A lone tryptophan, in the company of several tyrosines, phenylalanines and leucines, marks the binding site on the target, the ubiquinone biosynthesis O-methyltransferase of Pseudomonas savastanoi pv. phaseolicola.

The target sequence is: MSNVDRAEIAKFEALAHRWWDRESEFKPLHDINPLRVNWIDERVGLAGKKVLDVGCGGGILSEAMALRGATVTGIDMGEAPLAVAQLHQLESGVSVEYRQITAEDMAEEMPEQYDVVTCLEMLEHVPDPSSVIRACYRMVKPGGQVFFSTINRNPKAYLFAVVGAEYILNLLPRGTHDFKKFIRPSELGAWSRDAGLQVKDVIGLTYNPLTKHYKLTSDVGVNYMIQTLREA

The binder, a 68-residue miniprotein with two helices, starts as: MKKIKLNKKEIIIAKAMIGWIELEMGDKAADYFNFGGDWSEERKENYRETQKAMREAKKMLERLLAQQ

Structure prediction before any mutation:
Amino acid sequence: MSNVDRAEIAKFEALAHRWWDRESEFKPLHDINPLRVNWIDERVGLAGKKVLDVGCGGGILSEAMALRGATVTGIDMGEAPLAVAQLHQLESGVSVEYRQITAEDMAEEMPEQYDVVTCLEMLEHVPDPSSVIRACYRMVKPGGQVFFSTINRNPKAYLFAVVGAEYILNLLPRGTHDFKKFIRPSELGAWSRDAGLQVKDVIGLTYNPLTKHYKLTSDVGVNYMIQTLREA
Amino acid sequence: MKKIKLNKKEIIIAKAMIGWIELEMGDKAADYFNFGGDWSEERKENYRETQKAMREAKKMLERLLAQQ
């Protein structure tokens, strides 16, 4: 192993520790995860299922589904997230297969191979969400299920937090953050139906900034998850 | 720092603002972690400046609340 390889491994090890630290800036992702995996498990029964996690990132959902007894493959294009996921599974002992591959290319390799496909928090970051959704359809078995989630962040809450800080503290924040595409539940539903998926259920996710807790809610105006089915 | 008295409603708002800032900081950090490898240096610098501004805002609100 070269000195460059050792330095790069150490960098990814530090990132893995931070990403998986439940008290880091990534705490919200860890707090949401049980709500999401429970909602999925209640609908499919993950034990014994073959599952593909599209956009698996650092492995938080993938490992949770594997702990529920699923055989999980996670795919992502990000080198750093995948390195973090692979390093963490060595420490956790949770077995997940990770691959660096697009959803579209994976669908060419693995059509109709999975009981469940998850694609959480990814669609808002890709230029063509419909292409990814079609790939998920191709990879799930007839009779299998596909779950999507996306952040439909409330612009008023963000603007209130930023403007409020300026108004109270005379702090002038720069308006320089990258604004994610907003995918409405009706849009995602329509794209899913166009791909051949039947929408079965939709659930909202809400955050309380005073308690710093998440909960599932019928209000899908901010964050939501959608359950879809590929007919047999 | 000038001493500012907050009423009950203002205290609740300040606490909520901290919670929203923490959520936004984490969301942007996750975006950088997941997708930042492909970002230009300008976009990376914009991310760093935004995180710094939010961190400073959070610290100021925390100090204000501690004075109450």

Every structure and every effect on binding here comes from computation, not experiment. Each step applies a few swaps to the reference, the best binder so far.

Does predicted binding go up, go down or stay flat after E24A+F35Y? It stays flat, so the starting design remains the reference. On the binder's first helix, Ala24 rests against target Tyr158, which the glutamate only grazes. Binder Tyr35 meets target His125 just as phenylalanine does, suggesting that the ring matters more there than the added hydroxyl.

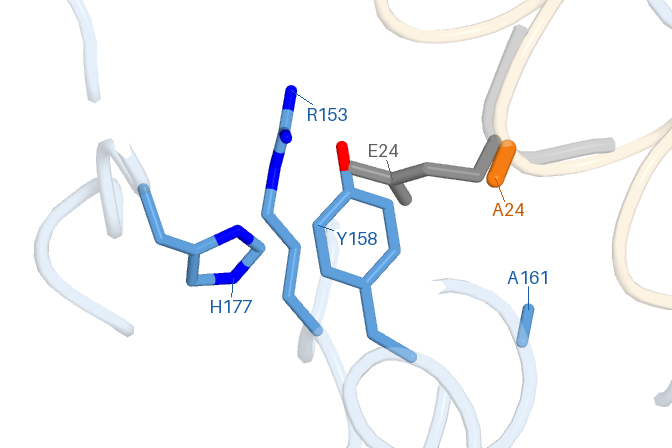
E24A is shown near target Arg153, Tyr158, Ala161 and His177, with the old side chain gray, the new one orange and target residues blue. Throughout, dashed lines are the polar contacts of just the one model drawn; the text follows the consensus of the predictions, so the two can differ.

Can D27F+F33V be regarded as beneficial for predicted binding? Yes, and the variant becomes the reference. In the first helix, position 27 trades a salt bridge with target Lys180 for packing against target Pro28, Leu29 and Ile32. The smaller binder Val33 keeps target Trp19 and Phe26 and adds Leu15, giving up Gly58, Pro81 and Val84. Burying a ring among nonpolar side chains plausibly helps, but neither swap is tested alone.

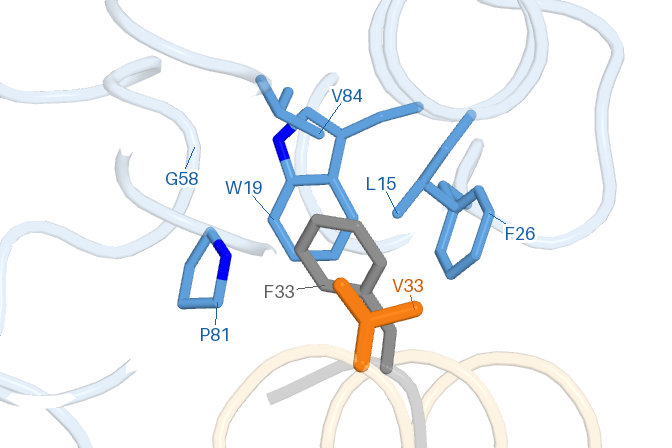
F33V is shown with target Leu15, Trp19, Phe26, Gly58, Pro81 and Val84.

Is it true that F35Y+R43Q and the reference are predicted to bind about equally? Not quite; the variant is slightly worse and is dropped. Binder Tyr35 stays on target His125. In the second helix, Gln43 removes a positive charge near target Lys180 and skims target His177. That relief looks useful, but may be outweighed as binder Phe27 loses target Pro28 and binder Ala30 loses target Leu29.

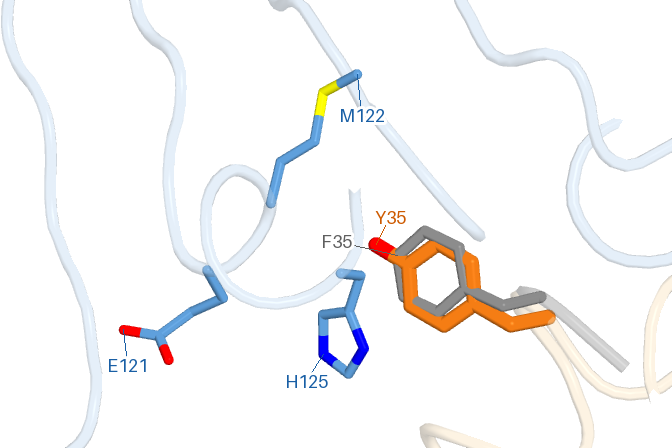
F35Y is shown with target Glu121, Met122 and His125.

With W20M+L23Y+D31L+M60V, is the binder expected to become less sticky? Yes, far less, and the reference stands. In the reference, binder Trp20 lies against target Tyr158, Tyr207 and Pro209, and binder Leu23 against target Pro28, Tyr207 and Tyr214. Binder Asp31 hydrogen-bonds to target His125, while binder Met60 touches target Leu171. The variant cannot be placed reliably, so the damage cannot be traced to one swap.

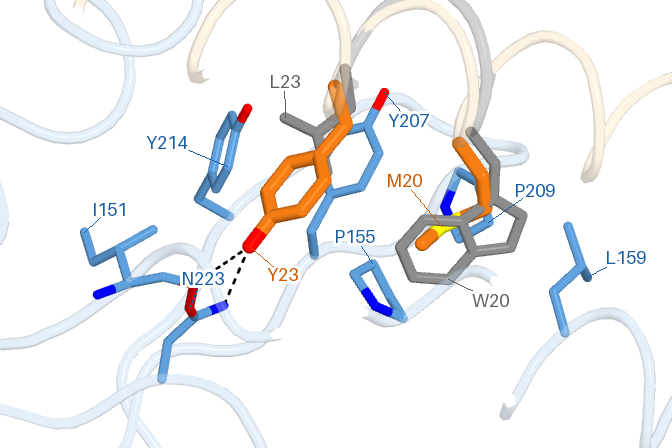
L23Y and W20M are shown with target Ile151, Pro155, Tyr207, Pro209 and Tyr214.

Would A16E+M17V be predicted to bind more weakly than the reference, or more strongly? Probably neither, and it is not kept. Binder position 16 leaves target Pro209 and Leu210 and brings a negative charge near target Asp219. Binder Val17 keeps target Leu172 but loses Ile168. The binder shifts, and fresh contacts, such as its Ile13 with target Leu159, may compensate.

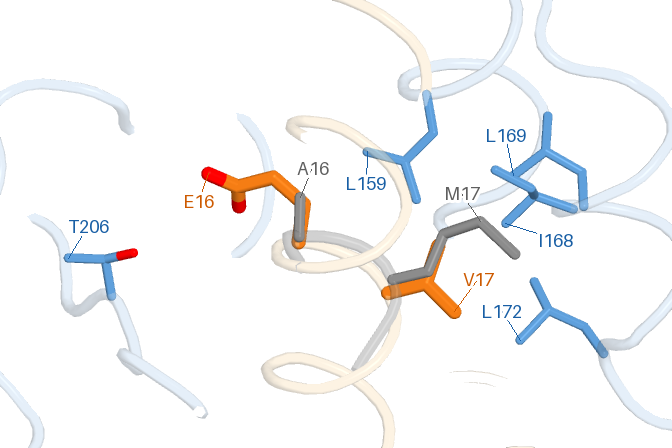
M17V and A16E are shown near target Leu159, Ile168 and Leu172, with the old binder laid onto the new pose.

Is modelled binding up, down or flat after M54L+M60F? Flat, leaving the reference unchanged. On the second helix, position 54 loses a faint contact with target Thr176, and position 60 moves from target Leu171 to Ile168 and Leu169. One greasy contact seems to substitute for another.

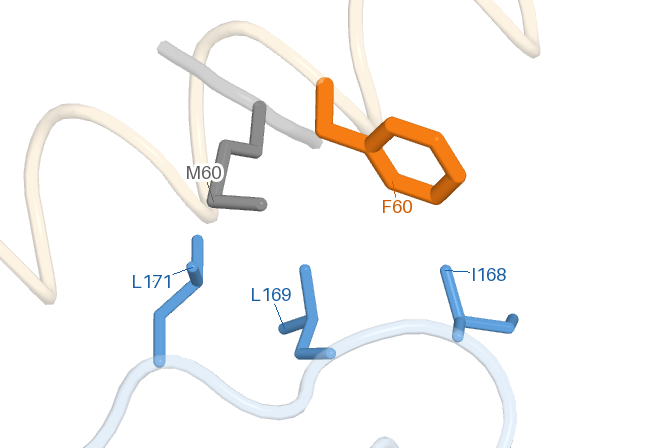
M60F is shown with target Ile168, Leu169 and Leu171.

Does I12D+D31S+A53S+L61V benefit predicted engagement of the target? No, it is severely detrimental and is discarded. In the reference, binder Ile12 sits on target Leu210 and binder Asp31 bonds to target His125, whereas binder Ala53 and Leu61 only brush the target. No dependable pose emerges for the variant. A charge facing leucine and the loss of the aspartate are both plausible causes.

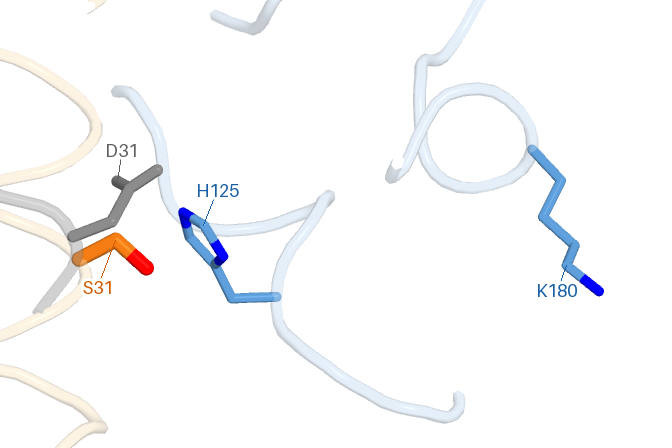
D31S is shown with target His125 and Lys180.

True or false: I4Y+R43D and the reference have about equal predicted affinity? True, so the reference stays. Binder Ile4, in a loop, hardly reaches target Tyr167, and tyrosine there finds no lasting partner. Binder Asp43 ends the like-charge pairing with target Lys180 but forms no steady salt bridge, which may be why reversing the charge earns nothing.

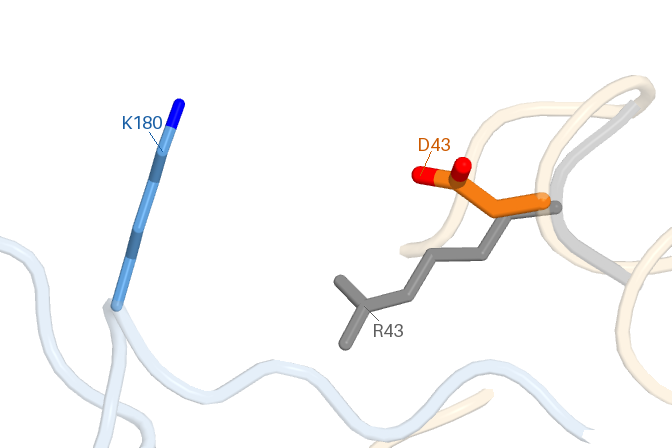
R43D is shown with target Lys180.

Does E24A+V33F+F35Y+D38S make the binder less sticky in the prediction? Yes, and it is set aside. Binder position 24 exchanges a salt bridge with target Arg153 for contact with target Phe179. Binder Phe33 regains target Gly58, Pro81 and Val84 but loses Leu15; binder Tyr35 stays on target His125, and position 38 has no steady partner. Binder Gly19 and Trp20 both lose target Tyr207, which may contribute to the decline.

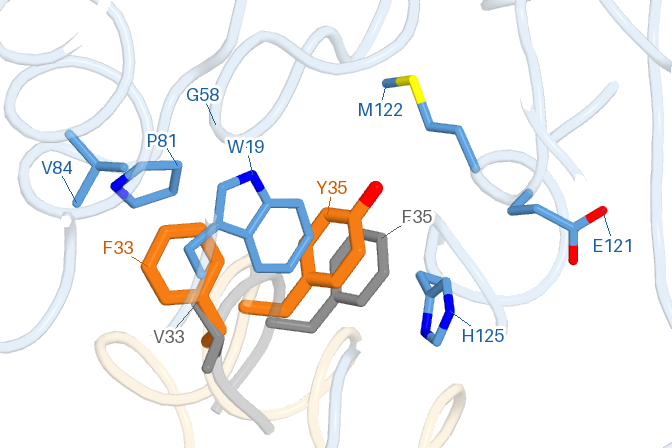
V33F and F35Y are shown with target Trp19, Gly58, Pro81, Val84 and His125.

Would I13A+M17A+E24A+F35Y be expected to bind more weakly or more strongly? More strongly, most likely, and it becomes the reference. Binder position 13 moves from target Ala165 to Val162, position 17 from target Ile168 and Leu172 to Leu159, and position 24 from target Arg153 to Pro155. Binder Tyr35 keeps target His125.

The pose shifts, bringing binder Phe27 against target Glu121 and binder Lys28 and Asp31 against target Arg153. Shorter side chains may let the first helix settle differently. E24A+F35Y is neutral in the starting design, which hints at a role for positions 13 and 17, although the background differs.

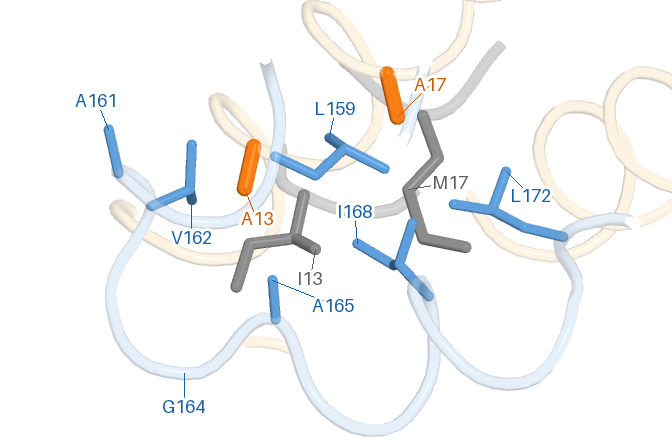
M17A and I13A are shown near target Leu159, Val162, Ala165, Ile168 and Leu172, with the old binder laid onto the new pose.

Up, down or flat: where does computed binding go after A16I+E56K? Down, and neither swap is kept. Binder Ile16 adds target Tyr158 to the alanine's contact with Pro209, and binder Lys56 reaches target Pro173, where glutamate has no steady partner. However, binder Trp20 loses target Tyr207 and binder Ala24 loses target Pro155. The added bulk may disturb packing farther along the helix.

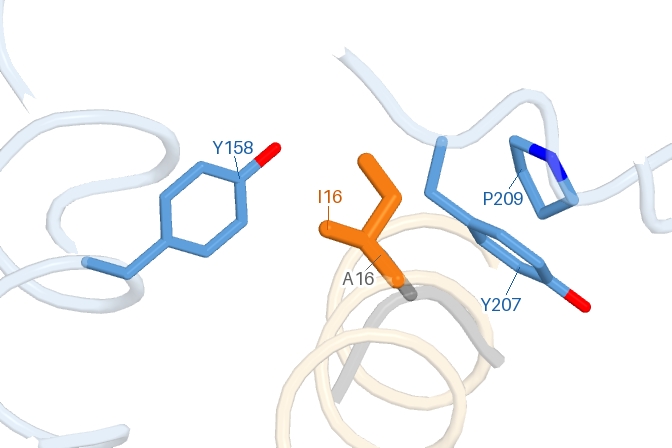
A16I is shown with target Tyr158, Tyr207 and Pro209.

Can E10N+E22W+K28H+A29I be counted as a gain in predicted binding? No, it is detrimental, and the reference holds. Binder Trp22 spreads over target Ser24, Glu25, Lys27 and Pro28, where glutamate only grazes the proline. Binder position 10 moves from target Gly164 to Tyr167, position 28 moves from target Arg153 to Phe179, and position 29 adds target Glu25 to Phe26. These largely polar additions may not repay lost packing, including binder Leu23 on target Tyr214 and binder Ala30 on target Phe26.

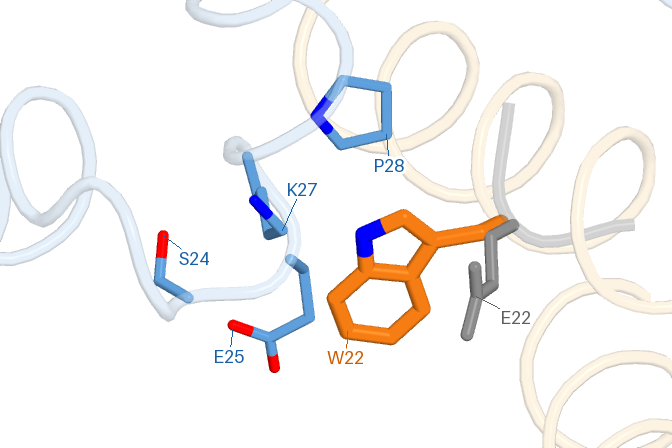
E22W is shown with target Ser24, Glu25, Lys27 and Pro28.

Is it true that A16I+E49A matches the reference in modelled binding? No, it is worse and is dropped. Binder Ile16 adds target Leu159 and Val162 to Pro209, while position 49 has no lasting contact either way. Binder Leu61 loses target Ile168, but the contacts do not clearly explain the result. Two declines sharing A16I cast suspicion on that branched side chain.

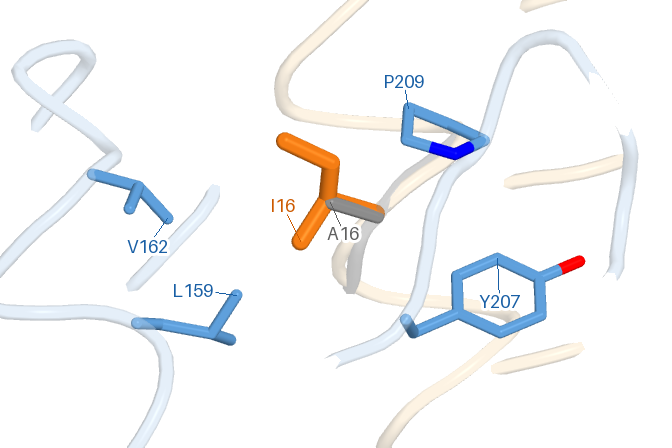
A16I is shown with target Leu159, Val162, Tyr207 and Pro209.

With A16E+A17M+F27G+R43Q, does predicted stickiness fall? Yes, steeply, so the reference is retained. Binder Phe27 nestles against target Leu29, Ile32, Glu121 and Ile151, whereas glycine merely skims target Arg153. Binder Glu16 loses target Pro209, binder Met17 adds target Leu169 and Leu172, and binder Gln43 has no steady partner. The pose shifts, and binder Trp20 leaves target Tyr158 and Tyr207. Replacing a well-packed ring with helix-loosening glycine is a likely cause, though not an isolated one.

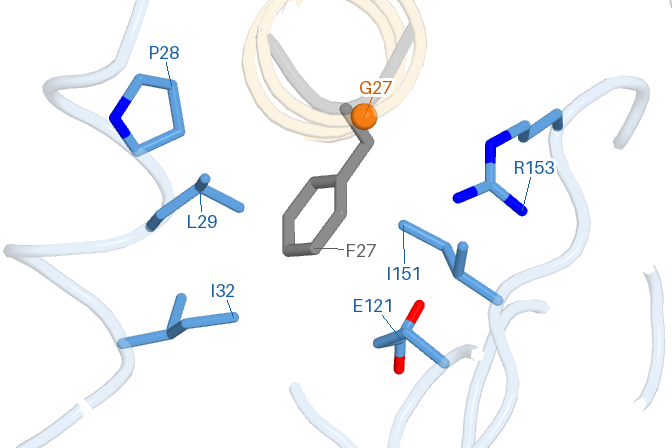
F27G is shown with target Leu29, Ile32, Glu121, Ile151 and Arg153.

Would D38S+R43Q be predicted to bind more weakly or more strongly? More strongly, most likely, and it becomes the reference. Binder position 38 has no lasting contact before or after, and position 43 gives up a marginal one with target Asp178. Binder Glu10 gains target Tyr167, but the contacts offer little explanation. Each swap also appears in an earlier, poorer variant, so context seems to matter.

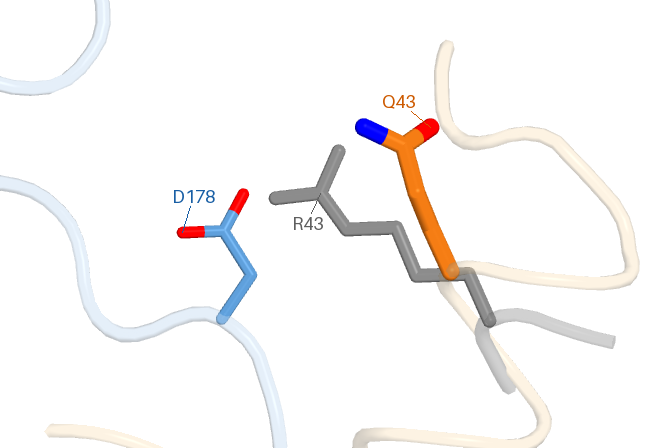
R43Q is shown with target Asp178.

Is predicted binding up, down or flat after K15F+W20F+L23Y+V33Y? Far down, and the variant is discarded. In the reference, binder Trp20 contacts target Pro155, Tyr158, Thr206 and Tyr207; binder Leu23 meets target Tyr214; and binder Val33 touches target Leu15, Trp19 and Phe26. Binder Lys15 is peripheral. The variant has no trustworthy pose, as in the other step that replaces Trp20 and introduces Tyr23, suggesting that at least one of these positions is sensitive to shape.

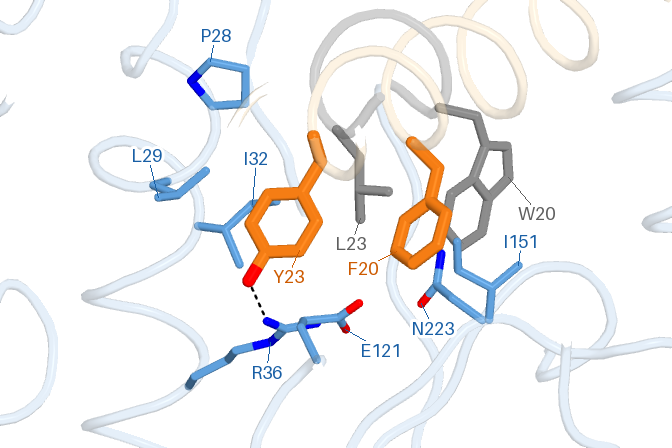
W20F and L23Y are shown near target Pro28, Leu29, Ile32 and Ile151, with the old binder laid onto the new pose.

The best design overall carries I13A+M17A+E24A+D27F+F33V+F35Y+D38S+R43Q. It has a confidently modelled interface and is predicted to bind far better than the start.

Its sequence is: MKKIKLNKKEIIAAKAAIGWIELAMGFKAADYVNYGGSWSEEQKENYRETQKAMREAKKMLERLLAQQ

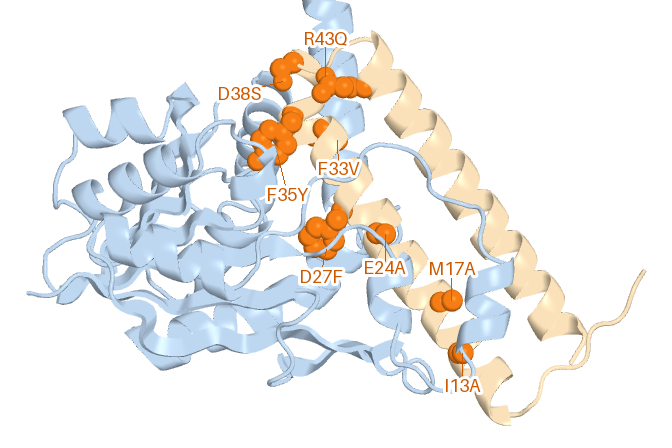
The final complex is shown with the target pale blue, the binder pale orange and side chains that differ from the start as orange spheres.

For this target, the predictions favor an interface carried by the binder's first helix. They favor tryptophan at 20 against target Pro155, Tyr158 and Tyr207, leucine at 23 against target Tyr214, and phenylalanine at 27 against target Leu29, Ile32 and Ile151. Compact binder Ala30 and Val33 cover target Trp19 and Phe26. Binder Asp31 supplies a hydrogen bond to target His125 and a salt bridge to target Arg153, while an aromatic ring at 35 rests on the same histidine. Around these, the predictions favor alanines at binder positions 13, 16, 17 and 24 and, less explicably, neutral polar residues at 38 and 43 together.

They disfavor combinations that strip away binder Trp20, Phe27 or Asp31, put tyrosine at 23 or isoleucine at 16, or add bulk at the expense of existing packing. Because the swaps always come in groups, these preferences are firmer for the combinations than for any single residue.